Tuning an antibody against a plasmid stabilization protein

The target is a plasmid stabilization protein, or possibly one domain of it: MEKDRFNEKFVCLSQENLKAEILSIEKHIPLFKNDIKKIKDKNILLRILWVMFEIEDDYTKGAMKKSDLRGIRTYKFYIDTIYYRLAYYAVEDKKDISIVFLSIEKREDIYDKLKIYFSKKKTLLKEIKKYGL

The starting binder is an antibody Fv with a heavy chain (HC) and a light chain (LC): VH: EVQLVESGGGLVQPGGSLRLSCAASGFRRRIREIHWVRQAPGKGLEWVASIFTIISDTSYADSVKGRFTISADTSKNTAYLQMNSLRAEDTAVYYCARLRRIFDPYSDFPSAEYFDYWGQGTLVTVSS VL: DIQMTQSPSSLSASVGDRVTITCRASQSISSRLAWYQQKPGKAPKLLIYSASTLYSGVPSRFSGSRSGTDFTLTISSLQPEDFATYYCQQSYSDPFTFGQGTKVEIK

Predicted complex (target, then binder):
């Protein structure tokens, strides 16, 4: 009973309103927007919203990746039994923290998805700089 | 550097109105949840109202329902408490406070909540 | 509404004493409890959240514990700056409620 009380605040929000809130939180690349647009389930959208709040509060919660995708972090979470990863780029310059959301995927191959995306865009930094890094 | 500042308190007659403001400055991100908590002279803390700013979801203590209205202007990172039909028992120092909610990614509800930043308070006195 | 009952209402203690303040919830609140310190004329300051987690920057002489619906704030060695009123607060359900406070006097 108590465990669902906070989510009751969102029961009146439509799928479209949840997507709008998710896309207004922080900067994001077009891949992320397209990933969010494909999601039809309000419970999944709501969980993504909360994951994004946790990342805003502490960007270090996502595991940092090395080599080809240096600077990208992924945050692992579950919805029921389904495993998801949310990828984002975060940089701290002095006391200023910049976050750019990159992609969400329910498969282990999110890194391959990002490598393909950025190879088409030439470089990771060029795409991310368009959003103010 | 990081602070909440209340304003708008003062002396008002019973039945009168006041509007309190809570301005947030120095925060890296917009504040998602603001509460008002009051303290009558020599008494303890009493929760008054809250707003979850992203969806404009509001809640009120029974003692103020129908008389007080909480709102927020996210572009100014400011919350407001409109107080109407004031009574002597509304006399108190009014604090605004930021609520943090900590979510476990495997759970549908917060794992912790707390007020980490408080303003200095603004005194409201309701007397003839 | 969930009532939070603090005891004692006040206490006097000497510098260096171990001080214990208790807070009892009228129903189960899990560990959704915070402790605040308030000095005269000042806003409350957060000490502990989730019943036992020390907030950043709070001296380690402060600790919290839970046993069922009973919650305890302990100051292991009272310092002169610990003169204040202490409040517990539940966040398990709306409306959030506070204990009535415990005044700690240094003597």
């Amino acid at each position: 009973m108590e465990k669902d009380r906070f989510n009751e605040k969102f029961v009146c929000l439509s799928q479209e309103n949840l997507k709008a809130e998710i896309l207004s939180i922080e900067k994001h690349i077009p891949l992320f927007k397209n990933d969010i647009k494909k999601i039809k389930d309000k419970n999944i959208l709501l969980r993504i919203l909360w994951v994004m709040f946790e990342i805003e509060d502490d960007y270090t919660k996502g595991a940092m990746k090395k080599s080809d995708l240096r600077g990208i972090r992924t945050y692992k979470f579950y919805i029921d039994t389904i495993y998801y990863r949310l990828a984002y780029y975060a940089v701290e310059d002095k006391k200023d923290i910049s976050i750019v959301f990159l992609s969400i995927e329910k498969r282990e191959d999110i890194y391959d998805k990002l490598k393909i995306y950025f190879s088409k865009k030439k470089t990771l930094l060029k795409e991310i700089k368009k959003y103010g890094l | 550097e990081v602070q909440l500042v209340e304003s708008g308190g003062g002396l008002v007659q019973p039945g009168g109105s006041l509007r309190l403001s809570c301005a947030a400055s120095g925060f890296r991100r917009r504040i998602r949840e603001i509460h008002w908590v009051r303290q009558a002279p020599g008494k303890g803390l009493e929760w008054v109202a809250s707003i979850f700013t992203i969806i404009s979801d509001t809640s009120y203590a029974d003692s103020v329902k129908g008389r007080f209205t909480i709102s927020a202007d996210t572009s100014k990172n400011t919350a407001y408490l409109q107080m109407n039909s004031l009574r002597a028992e509304d006399t108190a120092v009014y604090y605004c406070a930021r609520l943090r909610r900590i979510f476990d990614p495997y759970s549908d509800f917060p794992s912790a909540e707390y007020f980490d930043y408080w303003g200095q308070g603004t005194l409201v006195t309701v007397s003839s | 509404d969930i009532q939070m009952t603090q005891s004692p209402s006040s206490l006097s203690a000497s510098v260096g004493d171990r001080v214990t303040i208790t807070c009892r919830a009228s129903q189960s609140i899990s560990s959704r409890l915070a402790w605040y310190q308030q000095k005269p004329g000042k806003a409350p300051k957060l000490l502990i959240y989730s019943a036992s987690t020390l907030y950043s920057g709070v001296p380690s002489r402060f600790s919290g514990s839970r046993s069922g619906t009973d919650f305890t704030l302990t100051i292991s060695s009272l310092q002169p700056e610990d003169f204040a009123t202490y409040y517990c607060q539940q966040s398990y359900s709306d409306p959030f409620t506070f204990g009535q406070g415990t005044k700690v006097e240094i003597k």

Numbering runs sequentially along each chain, not by an antibody scheme. All structures here are models, and all effects on binding are computed from them, not measured.

The site on the target combines aromatic helix residues (Phe6, Phe10, Trp50, Phe53), an acidic stretch (Glu54, Glu56, Asp57), a strand from Tyr75 to Tyr78 and a charged N-terminus. Each trial mutates the best design so far, called the reference, and is compared with it.

What does LC Y92H do, given that the tyrosine rests against target Glu2? It is predicted to impair binding. The variant cannot be placed reliably, though the smaller histidine may offer too little packing surface.

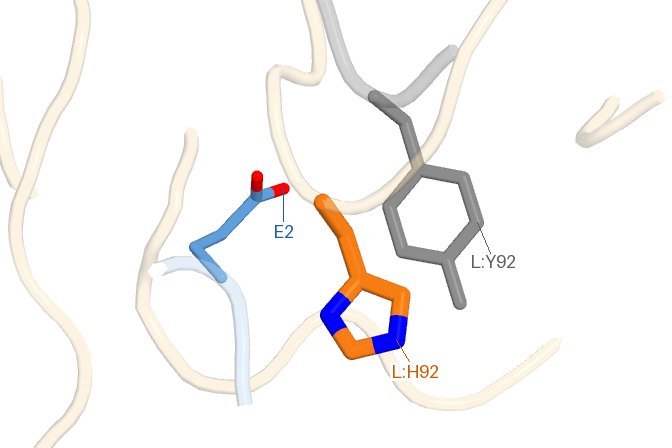
LC Y92H beside target Glu2, with the old side chain gray, the new one orange and target residues blue. Only one of the repeated predictions is pictured each time, with dashes for its possible hydrogen bonds; a bond that most other predictions lack is treated as absent in the text.

How about HC S107A, at a serine that only grazes target Arg47? It is superior by the score and becomes the reference. The alanine backbone hydrogen-bonds to Arg47, so dropping the hydroxyl may help the loop settle against the target.

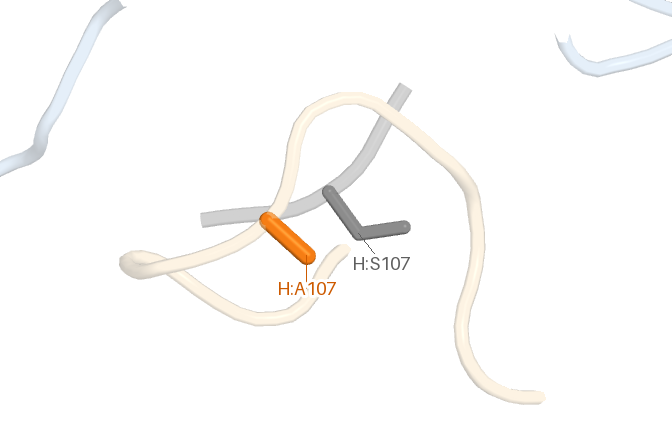
HC S107A, with no target residue close enough to draw.

What follows from HC F52N, where the ring lies against target Phe10? Predicted binding is severely impaired, and no dependable pose emerges. A small polar amide probably cannot replace ring-to-ring packing.

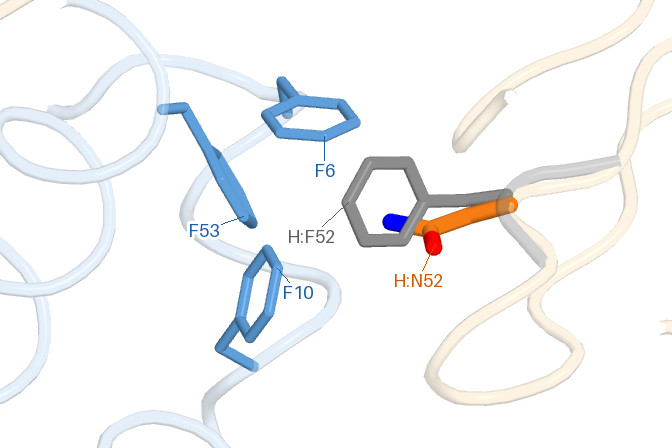
HC F52N laid onto the earlier pose, with target Phe6, Phe10 and Phe53.

HC Arg100 leans on target Asp57 and forms a salt bridge with it, so how does R100Y fare? It is far inferior by the score. Its contacts are uncertain, but a neutral tyrosine cannot keep the charge pair, which likely explains the loss.

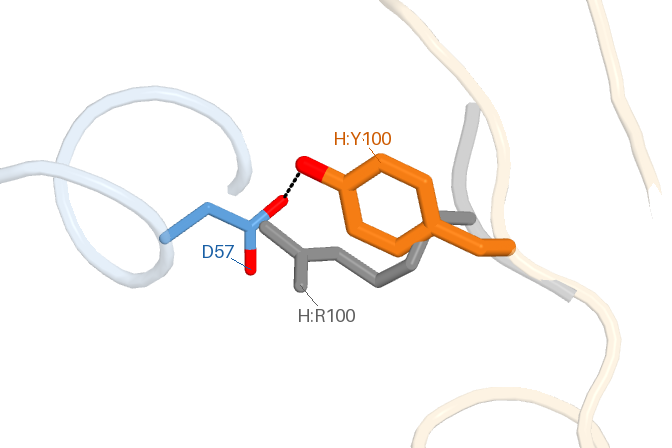
HC R100Y with target Asp57.

What about HC P105E? The proline touches target Tyr75, and its backbone hydrogen-bonds to target Arg47 and Tyr78. Predicted binding is about unchanged, and the reference stays. The glutamate finds no lasting partner, and HC Phe103 and Asp104 lose backbone bonds to the target. New contacts may compensate: HC Arg30 pairs with target Glu21, and LC Tyr92 meets target Arg5.

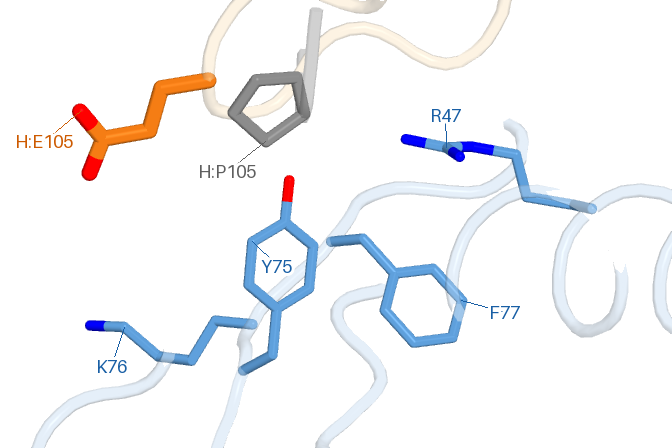
HC P105E with target Arg47, Tyr75, Lys76 and Phe77.

How does HC P110Y play out, at a proline that just brushes target Asp4? It is predicted to impair binding greatly. With no reliable pose, contacts offer no explanation, but the loop may need proline's rigidity or small size.

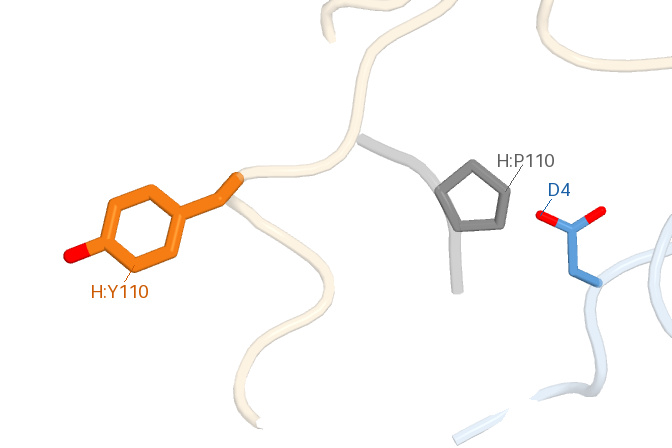
HC P110Y laid onto the earlier pose, with target Asp4.

What if HC F52N/P105E replaces both the ring on target Phe10 and the proline on target Tyr75? The pair is far inferior by the score and cannot be positioned with confidence. It resembles F52N alone, which points to the missing ring.

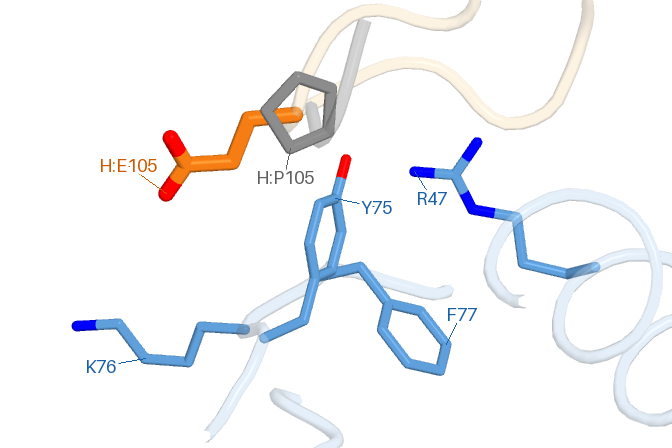
HC P105E from this pair, with target Arg47, Tyr75, Lys76 and Phe77.

And HC P105L, at that same proline beside target Arg47, Tyr75 and Tyr78? Leucine is predicted to impair binding, and its placement is unclear. Since glutamate is tolerated, the trouble may be leucine's branched, greasy side chain more than the loss of proline.

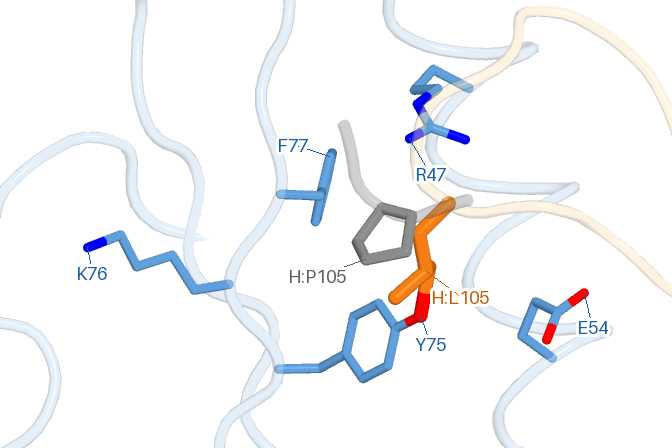
HC P105L with target Arg47, Glu54, Tyr75, Lys76 and Phe77.

What comes of HC P105E/LC S91T, which changes that proline and a serine with no regular target contact? The score is about level, so neither mutation is kept. Neither new residue holds on to the target. HC Asp104 again loses its bond to target Arg47, perhaps offset as LC Ser30 and Tyr92 reach target Glu2 and Arg5, respectively.

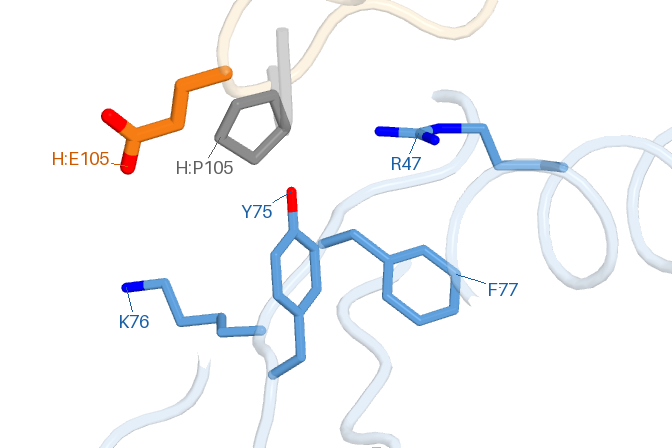
HC P105E from this trial, with target Arg47, Tyr75, Lys76 and Phe77.

How does HC R29G/F52N compare? The arginine lies along target Glu26 and Glu56, salt-bridging the former, while the phenylalanine meets target Phe10. The pair is inferior by the score, with no trustworthy pose. The drop is milder than for F52N alone, hinting that glycine offsets some damage.

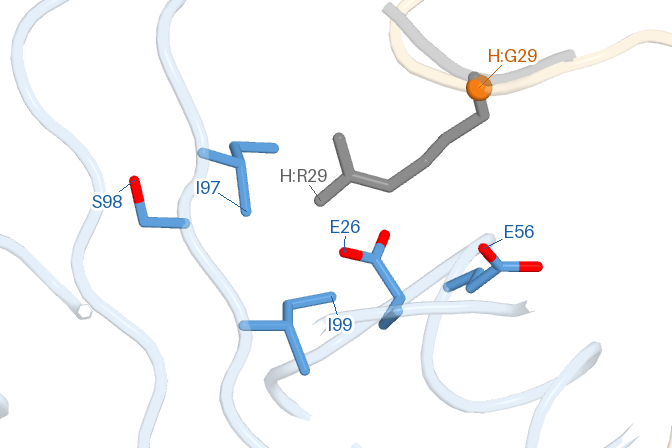
HC R29G laid onto the earlier pose, with target Glu26, Glu56, Ile97, Ser98 and Ile99.

What of HC R29G/P105E, removing the arginine at target Glu26 and the proline at target Tyr75? The combination is predicted to improve binding, and both mutations enter the reference. The glycine only skims target Glu56, and the glutamate has no stable contact. However, HC Arg28 now touches target Glu56, HC Arg32 bonds to the backbone of target Phe53, and HC Arg98 pairs with target Asp57. P105E alone is neutral, so R29G probably tips the balance, perhaps by letting other arginines settle onto the acidic stretch.

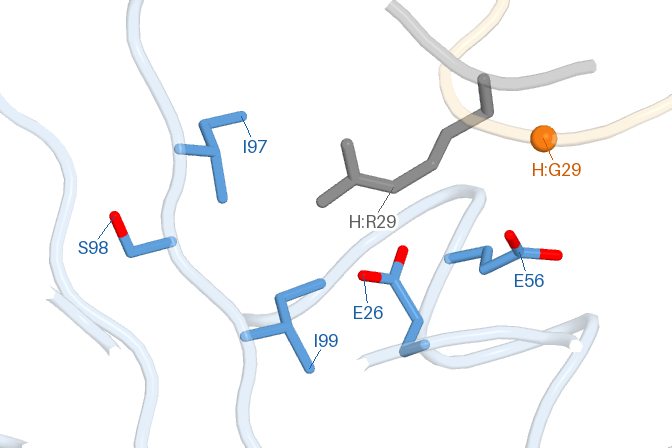
HC R29G with target Glu26, Glu56, Ile97, Ser98 and Ile99.

LC Tyr92 now sits against target Arg5 and bonds to it through its backbone, so what does Y92W bring? Predicted binding holds about steady, and tyrosine stays. Tryptophan keeps both contacts and adds target Glu2. Given the histidine result, either large ring seems sufficient.

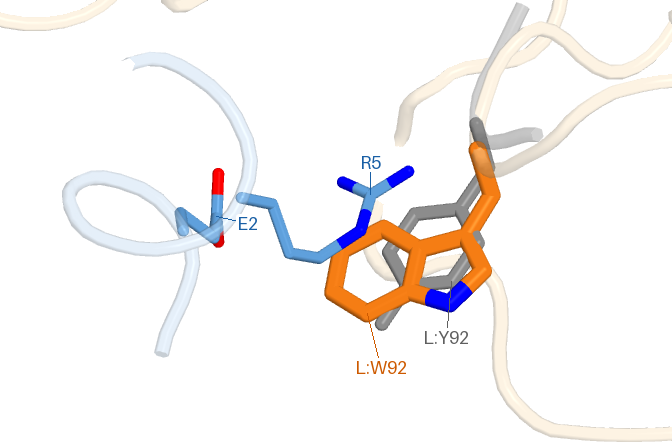
LC Y92W with target Glu2 and Arg5.

What happens with HC F109P, where the ring covers target Glu2, Lys3 and Phe6? The variant is inferior by the score. Proline hardly reaches Glu2, the binder shifts, and losses include the bond from HC Ala107 to target Arg47. Reduced packing and a constrained backbone could both contribute.

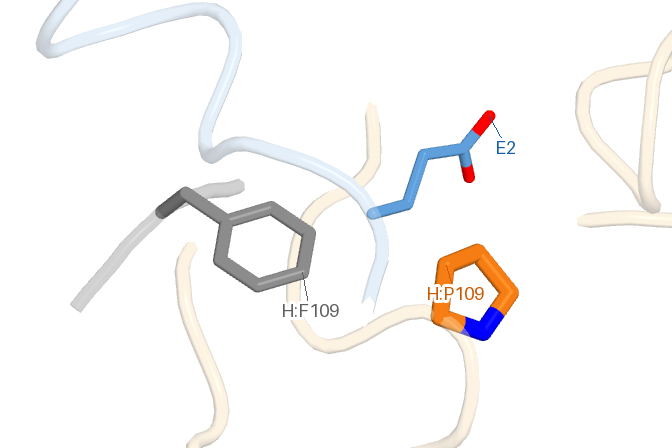
HC F109P with target Glu2, the old binder laid onto the new pose.

What about LC R32Y, at an arginine that salt-bridges target Glu2 and sits near the positive target Arg5? It is predicted to improve binding and joins the reference. The tyrosine rests on target Lys3, while HC Ile55 gains contact with target Lys9 and Phe10. A neutral ring may suit this mixed-charge segment because it packs without repelling its neighbours.

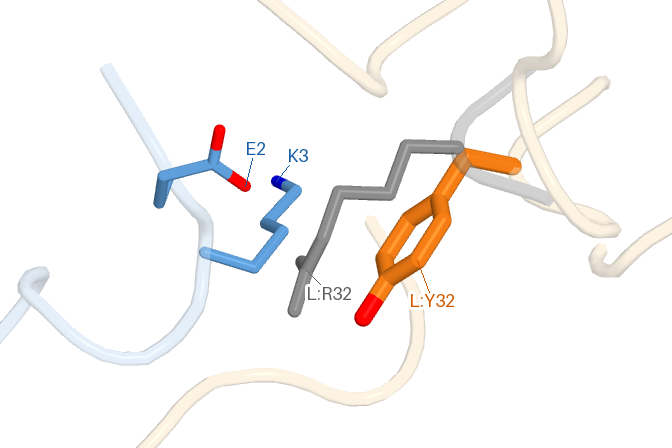
LC R32Y with target Glu2 and Lys3.

Where does HC R28E/LC D94P lead? The arginine spans target Glu26, Glu56, Ile97 and Ile99, with a salt bridge to Glu26 and a hydrogen bond to the Ile97 backbone. The aspartate scarcely meets target Lys9. This pair is far inferior by the score. The glutamate retains only Glu56, and the proline has no consistent partner. Reversing a charge among acidic residues is the likelier cause, although neither mutation is tested alone.

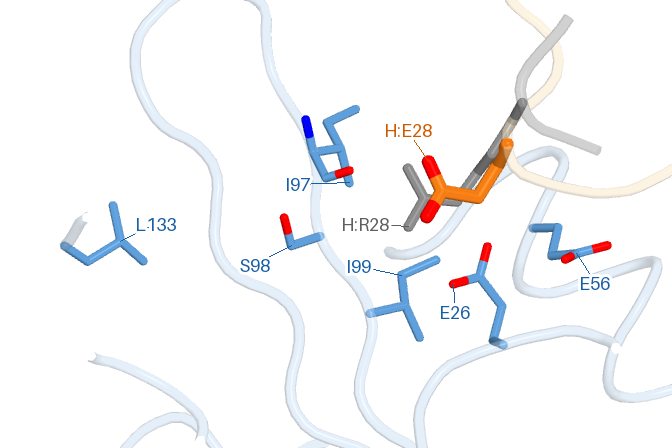
HC R28E with target Glu26, Glu56, Ile97, Ser98, Ile99 and Leu133.

What does HC G29R/D104S do, where the glycine skims target Glu56 and the aspartate backbone bonds to target Arg47? It is predicted to impair binding sharply. The arginine salt-bridges target Glu26 and Glu56, and the serine keeps the backbone bond, but HC Arg28 loses Glu56 and HC Arg30 loses target Glu21. Adjacent arginines may compete, or the aspartate may support its loop; this trial cannot separate the two.

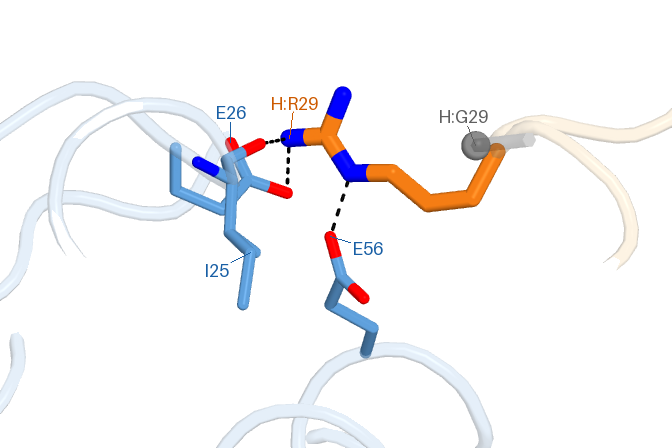
HC G29R with target Ile25, Glu26 and Glu56.

The best design carries HC R29G/P105E/S107A and LC R32Y, and is far superior to the start by the score: VH: EVQLVESGGGLVQPGGSLRLSCAASGFRGRIREIHWVRQAPGKGLEWVASIFTIISDTSYADSVKGRFTISADTSKNTAYLQMNSLRAEDTAVYYCARLRRIFDEYADFPSAEYFDYWGQGTLVTVSS VL: DIQMTQSPSSLSASVGDRVTITCRASQSISSYLAWYQQKPGKAPKLLIYSASTLYSGVPSRFSGSRSGTDFTLTISSLQPEDFATYYCQQSYSDPFTFGQGTKVEIK

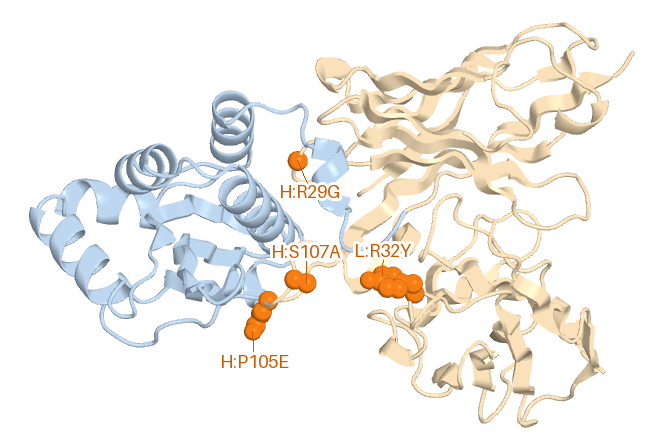
The final complex, with the target pale blue, the binder pale orange and side chains that differ from the start as orange spheres.

The final interface is modelled with moderate confidence. Against the target's acidic residues, the predictions favor well-placed arginines: HC Arg28 at Glu26, HC Arg30 at Glu21, and HC Arg32, Arg98 and Arg100 around Asp57. Against its aromatic helix residues, they favor hydrophobic side chains, namely HC Phe52, Ile54, Ile55, Phe103 and Pro110. Target Lys3 is met by the rings of HC Phe109 and LC Tyr32.

Target Arg47 is held by the backbone of HC Asp104, Glu105 and Ala107, with alanine preferred to serine at 107. In the final model, HC Glu105 also contacts target Phe77 and the Tyr78 backbone.

The predictions argue against a small polar residue at HC 52, tyrosine at HC 100 or 110, leucine at HC 105, proline at HC 109, histidine at LC 92 and probably an acid at HC 28. Nor is every salt bridge worth keeping: the favored design gives up arginine for glycine at HC 29 and for tyrosine at LC 32.